The target is a TfoX N-terminal domain-containing protein from unclassified Acidobacteriota.

Target sequence: MRRKPRRTSRSLASSGGFETFVLDQLSDLGDVVARKMFGGVGLYCDGFFFGIIARDELYLKTDERTRAAFEAAGSSPFRPFPDRPGTMQYYRVPLDVLESAPELVRWARAAVEVAKRAK

Starting nanobody, numbered sequentially along the chain: QVQLQESGGGLVMTGGSLRLSCAVSGRTFSDLDMAWFRQAPGKEREFVSGMSAILDYIYSADSVKDRFTISRDKTKNTVYLQMNSLKPEDTAVYYCAARRGGFSFNLEEPEDYDYWGQGTQVTVSS

Computed backbone of the complex, before any changes:
């Protein structure tokens, strides 16, 4: 994926609606805490920061063990400044994963485990 | 509440290396975004390199990205700037700065930082 993704006003509703949708999808993960961060939303589970909601996208923390699944799905790292170098170890969740609560929970649980190992 | 103290500056020849240190006290180090800025005489303070506490994100200005490396040692509450291949245009006072993590994705704006060290002089001679 080399193009910058375009966001439309029609995808997954407004930022408030998107946050609610993500939290509903993640209900089986456990106690997820959402906090305003970075102009968007940061996600914690068991006190571990594992995800970011920004501009109606969900990004999950990755490491060298989990990154391949995101790359195979065509995802790319979060880039806070599209016209400058610099990436984070947070990758966009593909739409098909996002729309399947069981899949999203599996991917998010892996991200929580990444956060636990990094601490 | 947070105190920052830089060290490691000095005089070095073109092509040389220095490592700057920034000792952090007060608040839990792991909760802080950290950045290095520099200011040459008569110029505005400019961003050098920074790191996000929460995101494990590092970003460096284009002019230094292949020569300077920011890092940290959580056990010593210290942030480092390894400066290699130094050039005369790197001559400046270098400042360590900190802010609460999760404030912004943008690490480059000096106005976003609440805590500053007093600076350490780096002079690169021909």
């Amino acid at each position: 994926m080399r193009r910058k993704p375009r966001r439309t006003s029609r995808s997954l509703a407004s930022s408030g609606g998107f946050e609610t949708f993500v939290l509903d999808q993640l209900s089986d993960l456990g106690d997820v805490v959402a906090r305003k961060m970075f102009g968007g939303v940061g996600l914690y589970c068991d006190g571990f920061f594992f995800g970011i909601i920004a501009r109606d996208e969900l990004y999950l923390k990755t490491d060298e063990r989990t990154r391949a699944a995101f790359e195979a799905a065509g995802s790319s790292p979060f880039r806070p400044f599209p016209d400058r170098p610099g990436t984070m170890q947070y990758y966009r969740v593909p739409l098909d994963v996002l729309e399947s609560a069981p899949e999203l929970v599996r991917w998010a649980r892996a991200a929580v485990e990444v956060a636990k190992r990094a601490k | 509440q947070v105190q920052l103290q830089e060290s490691g500056g000095g005089l070095v020849m073109t092509g040389g290396s220095l490592r700057l240190s920034c000792a952090v006290s007060g608040r839990t180090f792991s909760d802080l975004d950290m950045a290095w800025f520099r200011q040459a005489p008569g110029k505005e303070r400019e961003f050098v390199s920074g790191m996000s506490a929460i995101l494990d994100y590092i970003y460096s200005a284009d002019s230094v990205k292949d020569r300077f490396t920011i890092s940290r040692d959580k056990t010593k509450n210290t942030v480092y700037l390894q400066m290699n291949s130094l050039k005369p245009e790197d001559t400046a006072v270098y400042y360590c700065a900190a802010r609460r993590g999760g404030f912004s994705f943008n690490l480059e704006e000096p106005e976003d930082y609440d805590y500053w060290g007093q600076g350490t002089q780096v002079t690169v001679s021909s």

All structures and binding effects here are computational predictions, and none comes from an experiment.

The first candidate changes the binder's tyrosine 59 to phenylalanine, where the CDR2 tyrosine rests against the target's Arg84. Is it true, as a colleague thinks, that this weakens binding? No, predicted binding is comparable. The ring now meets the target's Pro85 instead, so the hydroxyl seems dispensable. The starting design remains our template, the best so far.

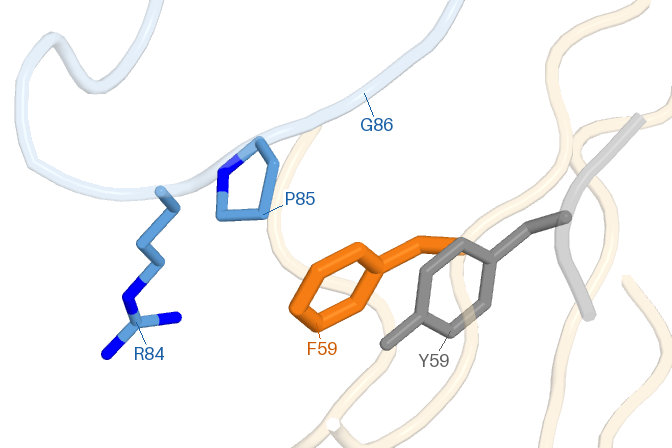
Tyrosine 59 to phenylalanine beside target Arg84, Pro85 and Gly86, with the old side chain gray, the new one orange and the target blue. These views use one predicted model apiece and draw its polar contacts as dashes; only those that persist from model to model count as bonds in the text.

Next comes isoleucine 54 to proline, also in CDR2. The isoleucine touches the target's Phe49, and its backbone hydrogen-bonds to Tyr90. Does this candidate bind more tightly than the template? Yes, in the prediction, and it becomes the template. The binder shifts, setting the proline against target Met37, Phe38 and Phe49. Binder Ile58 gains a backbone hydrogen bond with target Thr87, while binder Asp56 loses its salt bridge to Lys61. Proline's compact ring may both suit this hydrophobic patch and stiffen the loop.

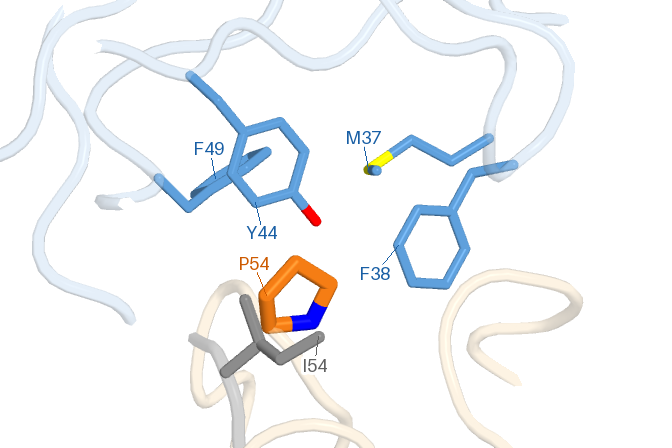
Isoleucine 54 to proline, with target Met37, Phe38, Tyr44 and Phe49.

Now take tyrosine 57 to phenylalanine, tyrosine 59 to glycine, phenylalanine 103 to aspartate and aspartate 112 to asparagine. Tyr57 lies against the target's Pro80, Phe81, Gly86 and Met88, and Tyr59 against Arg84. In CDR3, Phe103 grazes target Phe38 and Asp112 grazes Arg6. Could you tell me whether affinity improves? No, predicted affinity drops, and no reliable binding arrangement emerges. Losing the ring at 59 could be costly, but these mutations cannot be judged separately.

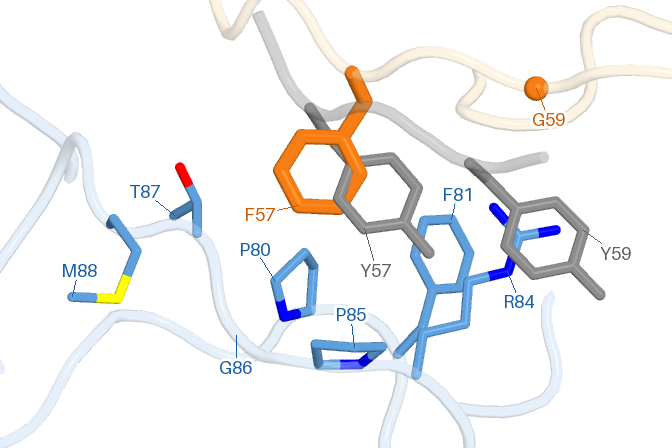
Tyrosine 57 to phenylalanine and tyrosine 59 to glycine, near target Pro80, Phe81 and Arg84 through Met88.

Consider proline 54 to methionine, leucine 55 to isoleucine, phenylalanine 103 to valine and glutamate 109 to serine. Pro54 occupies its hydrophobic patch, and Leu55 nestles among target Phe38, Phe49, Ile52, Phe78, Met88 and Tyr90. Phe103 and Glu109 only brush the target's Phe38 and Lys4, respectively. How would you characterise the effect? Strongly unfavourable: modelled binding suffers, and the binder cannot be placed with confidence. The closely surrounded positions 54 and 55 are plausible suspects, though neither is isolated.

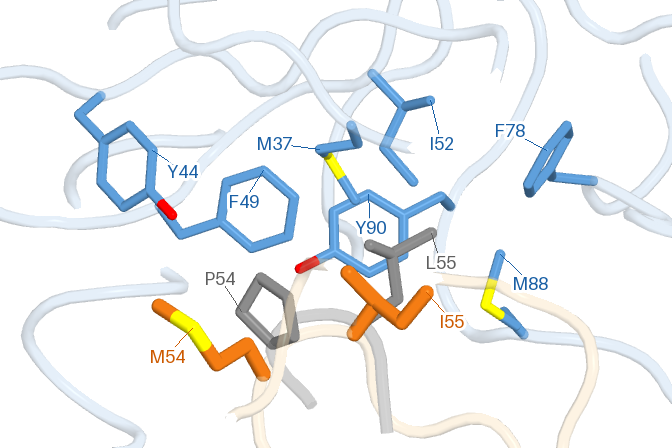
Leucine 55 to isoleucine and proline 54 to methionine, among target Met37, Tyr44, Phe49, Ile52, Phe78, Met88 and Tyr90.

In CDR3, the binder's Gly102 makes a backbone-to-backbone hydrogen bond with target Phe38. Is binding gained or reduced on changing glycine 102 to alanine? Reduced, by prediction. The alanine holds no lasting contact, the binder moves, and its Phe103 takes over the hydrogen bond. Binder Leu55 and Tyr57 lose target Phe78 and Phe81, respectively. Glycine probably permits a backbone shape or close approach that a methyl group hinders.

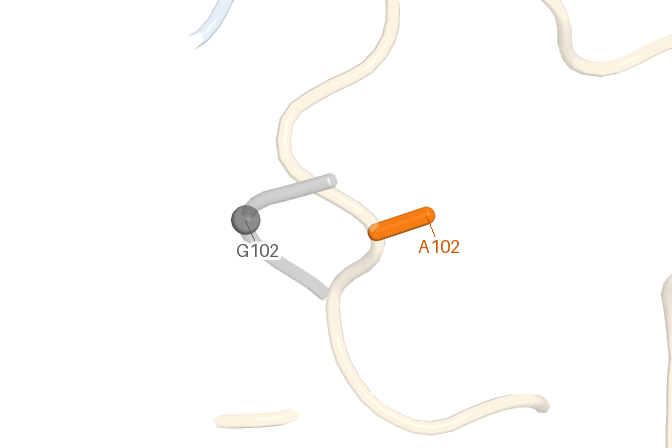
Glycine 102 to alanine, with the old binder overlaid on the new pose and no target residue near enough to draw.

The next mutation is leucine 55 to tyrosine, within the target's hydrophobic pocket around Phe49, Ile52 and Tyr90. Is my colleague justified in expecting poorer binding? Yes, predicted binding is far poorer, with no dependable placement of the binder. The pocket probably lacks room for a large ring carrying a polar hydroxyl.

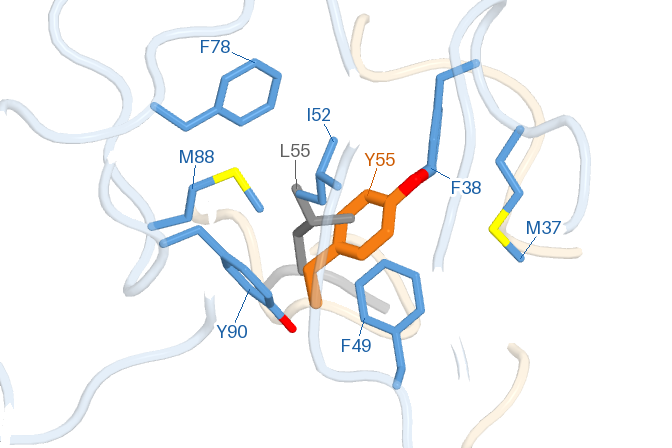
Leucine 55 to tyrosine, among target Met37, Phe38, Phe49, Ile52, Phe78, Met88 and Tyr90.

Starting again from leucine in that pocket, we change leucine 55 to proline. Does this bind more tightly? No, it is predicted to bind about as tightly, so the template stands. Proline keeps the leucine's partners except target Phe78. Binder Pro54 loses Met37 and Phe38, while Tyr59 gains the target's Pro85 and Phe105 its Met88. A smaller residue seems tolerated, with gains and losses perhaps cancelling.

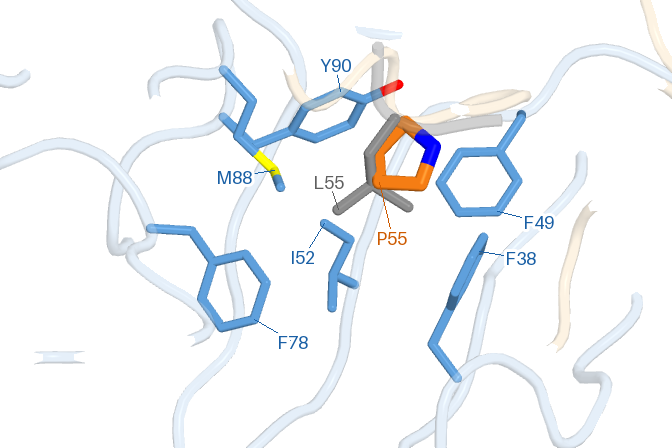
Leucine 55 to proline, with target Phe38, Phe49, Ile52, Phe78, Met88 and Tyr90.

Leucine 55 to alanine leaves just a methyl group where the leucine reached across to target Phe78 and Met88. Would you say affinity improves? Yes, computed affinity improves, and this becomes the template. Ala55 contacts only the target's Phe38, while binder Phe105 picks up Leu12 and Met88. Less bulk may let CDR3 settle more snugly, without the constraint of a second consecutive proline. A long list of contacts does not prove that a side chain is the best fit.

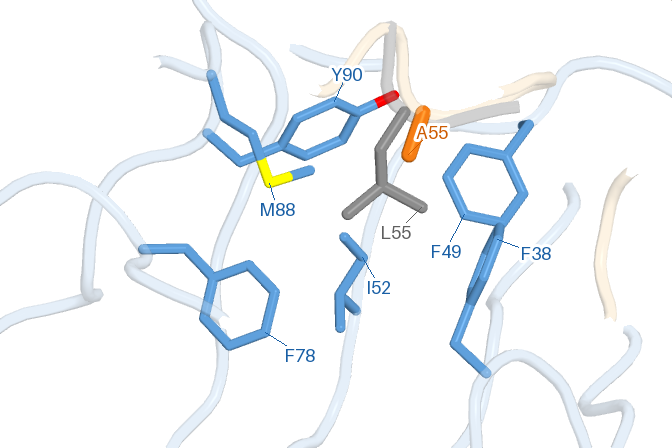
Leucine 55 to alanine, with target Phe38, Phe49, Ile52, Phe78, Met88 and Tyr90.

In this template, CDR3's Glu109 forms a salt bridge with the target's Arg3. What is the effect of changing glutamate 109 to aspartate? Neutral: predicted binding is essentially unaltered, and glutamate stays. The shorter acid finds no consistent partner, suggesting that this bridge near the target's N-terminus contributes little.

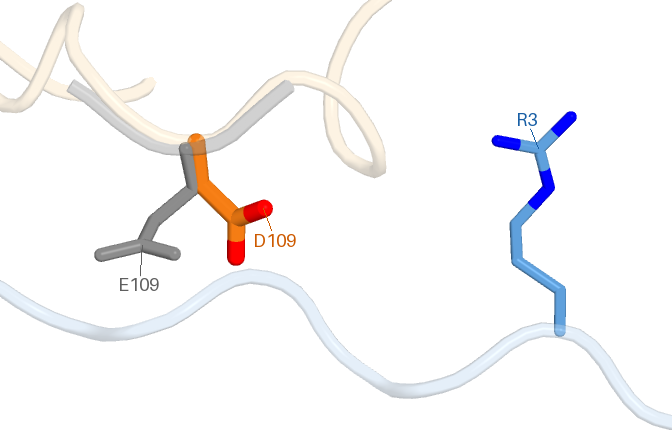
Glutamate 109 to aspartate, with target Arg3.

Suppose we change proline 54 to leucine, where the proline meets target Met37, Phe38 and Phe49. Is binding gained or reduced? Greatly reduced in the prediction, which yields no trustworthy complex. Isoleucine also did less well than proline here, so hydrophobicity alone seems insufficient. The ring's shape or its hold on the backbone probably matters.

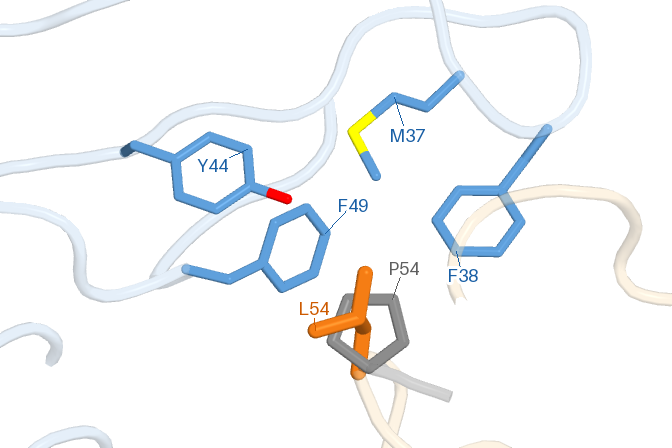
Proline 54 to leucine, beside target Met37, Phe38, Tyr44 and Phe49.

Another candidate combines alanine 53 to tyrosine, aspartate 56 to glutamate, tyrosine 59 to tryptophan and phenylalanine 103 to leucine. Tyr59 leans on the target's Arg84 and Pro85. The others touch only lightly: Ala53 at target Phe38, Asp56 at Lys61, Thr87 and Met88, and Phe103 at Phe38 and Gly39. Does it bind more poorly, as my colleague suspects? No, it is predicted to bind more strongly, and all four mutations enter the template.

Trp59 keeps the same partners, Tyr53 and Leu103 skim target Phe38, and Glu56 skims Gln89. Binder Tyr57 loses target Gly86 and Met88, and Ile58 loses its hydrogen bond to Thr87. Tryptophan's broader face may cover arginine and proline better, but the contacts do not explain the gain, and no single mutation can claim it.

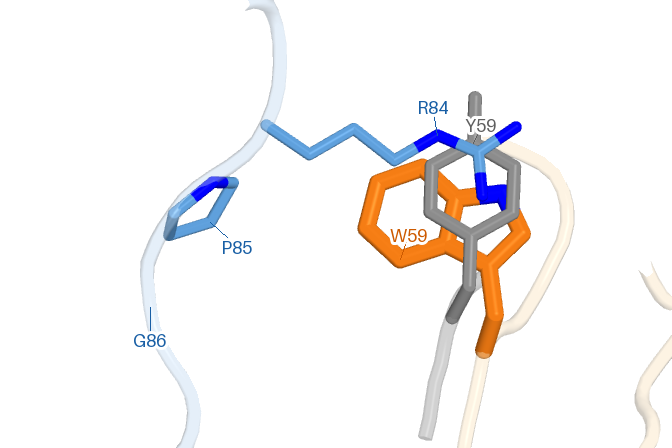
Tyrosine 59 to tryptophan, beside target Arg84, Pro85 and Gly86.

We turn to serine 52 to threonine, proline 54 to isoleucine, tryptophan 59 to tyrosine and asparagine 106 to leucine. Ser52 has no regular partner, Pro54 and Trp59 sit as before, and CDR3's Asn106 lies against target Arg7. Is binding tighter? No, it is predicted to be much looser. Thr52 still finds no partner, and Leu106 adds the target's Phe81, but Ile54 loses Phe38 and Tyr59 loses Pro85. Giving up the proline is a likely contributor, judging by the earlier single mutations.

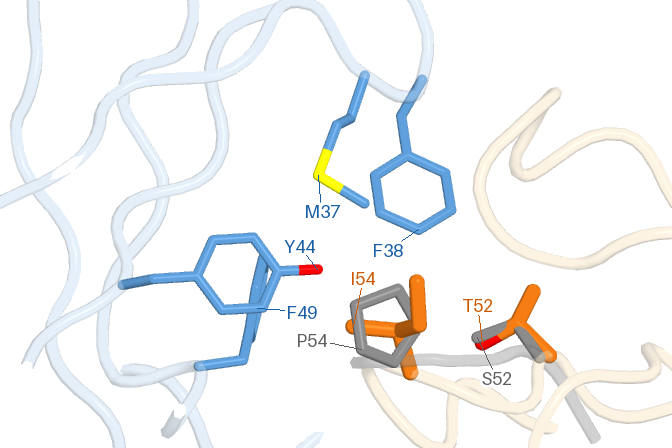
Proline 54 to isoleucine and serine 52 to threonine, near target Met37, Phe38, Tyr44 and Phe49.

Now try tyrosine 57 to methionine, phenylalanine 105 to tryptophan, asparagine 106 to histidine and aspartate 112 to glutamate. Tyr57 contacts target Pro80 and Phe81, which Phe105 also touches along with Leu12, Phe38 and Phe78. Asn106 meets the target's Arg7, and Asp112 forms a salt bridge with its Arg6. Can you tell me whether affinity improves? No, modelled affinity drops sharply.

The binder shifts, and Met57 moves to target Phe78, Thr87, Gln89 and Tyr90. Trp105 adds the target's Ile52, His106 trades Arg7 for Phe81, and Glu112 keeps its bridge. Binder Trp59 loses Pro85, although new polar bonds form to target Tyr90 and Lys61. The larger ring at 105 might force a poorer seating, but the contacts single out no cause.

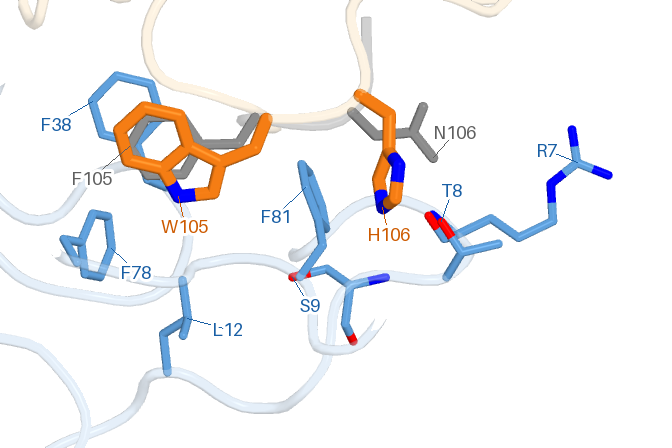
Phenylalanine 105 to tryptophan and asparagine 106 to histidine, with target Arg7, Thr8, Ser9, Leu12, Phe38, Phe78 and Phe81.

Take alanine 55 to leucine, tryptophan 59 to tyrosine, serine 104 to proline and asparagine 106 to glycine. Ala55 now touches target Phe38, Phe49 and Tyr90, Trp59 covers Arg84 and Pro85, and Ser104 and Asn106 meet Thr8 and Arg7, respectively. How should we describe the effect? Very unfavourable: predicted binding suffers, and the binder's position becomes uncertain. Leucine undoes an earlier gain, and proline and glycine may reshape CDR3, though their shares are unknown.

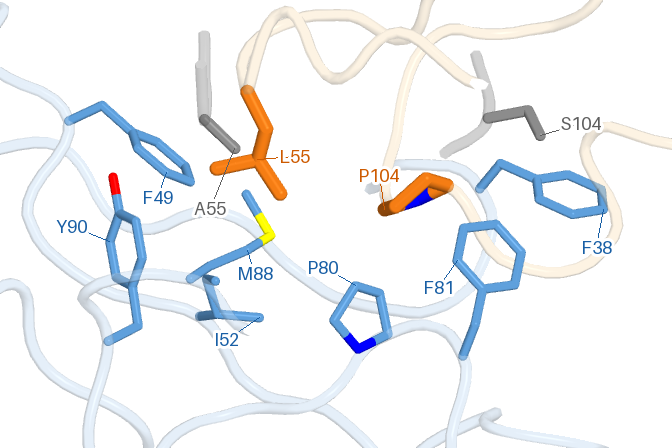
Alanine 55 to leucine and serine 104 to proline, with target Phe38, Phe49, Ile52, Pro80, Phe81, Met88 and Tyr90.

Then consider proline 54 to isoleucine, tryptophan 59 to tyrosine, serine 104 to alanine and asparagine 106 to valine. These replace the residues facing the target's Met37 patch, Arg84 and Pro85, Thr8, and Arg7, in that order. Is binding gained or reduced? Heavily reduced, as computed, with no convincing arrangement of the pair. Losing Pro54 is again a suspect, and removing polar groups beside the target's polar N-terminal stretch may add to the cost.

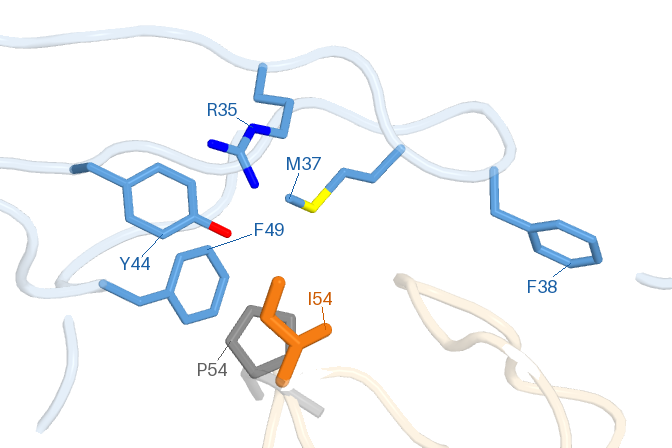
Proline 54 to isoleucine, near target Arg35, Met37, Phe38, Tyr44 and Phe49.

The best design overall carries Tyr53, Pro54, Ala55, Glu56, Trp59 and Leu103. It is predicted to bind far better than the starting nanobody, with moderate confidence in the modelled interface.

Final sequence: QVQLQESGGGLVMTGGSLRLSCAVSGRTFSDLDMAWFRQAPGKEREFVSGMSYPAEYIWSADSVKDRFTISRDKTKNTVYLQMNSLKPEDTAVYYCAARRGGLSFNLEEPEDYDYWGQGTQVTVSS

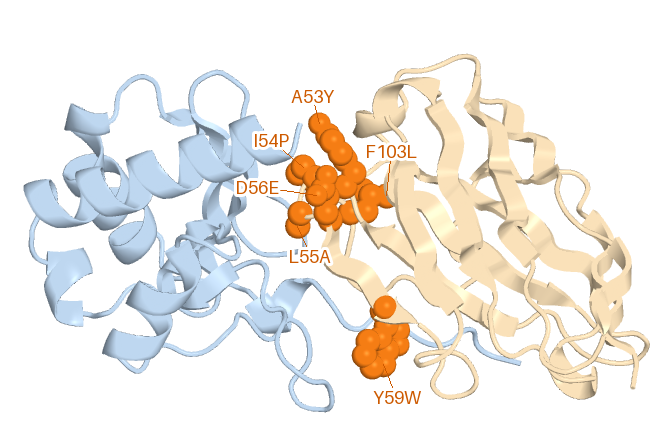
The final complex, with the target pale blue, the binder pale orange and the side chains that differ from the start as orange spheres.

What does this target want from a binder? The predictions favour compact residues against its hydrophobic face: proline at 54 for Met37, Phe38 and Phe49, and alanine at 55 for Phe38, Phe49 and Tyr90. They also favour glycine at 102, whose backbone bonds to target Phe38.

Binder aromatics carry much of the rest, with Tyr57 on target Pro80 and Phe81, Trp59 on Arg84 and Pro85, and Phe105 among Leu12, Phe38, Phe78, Pro80 and Phe81. Polar Ser104 and Asn106 face the target's Thr8 and Arg7, while acidic Glu108, Glu109 and Asp112 pair with its Arg84, Lys4 and Arg6. Support for these choices is less direct, since none was shown to help on its own, and position 109 tolerates aspartate.

The predictions argue most clearly against leucine or isoleucine at 54, a bulky ring at 55, and even the small addition of a methyl group at 102.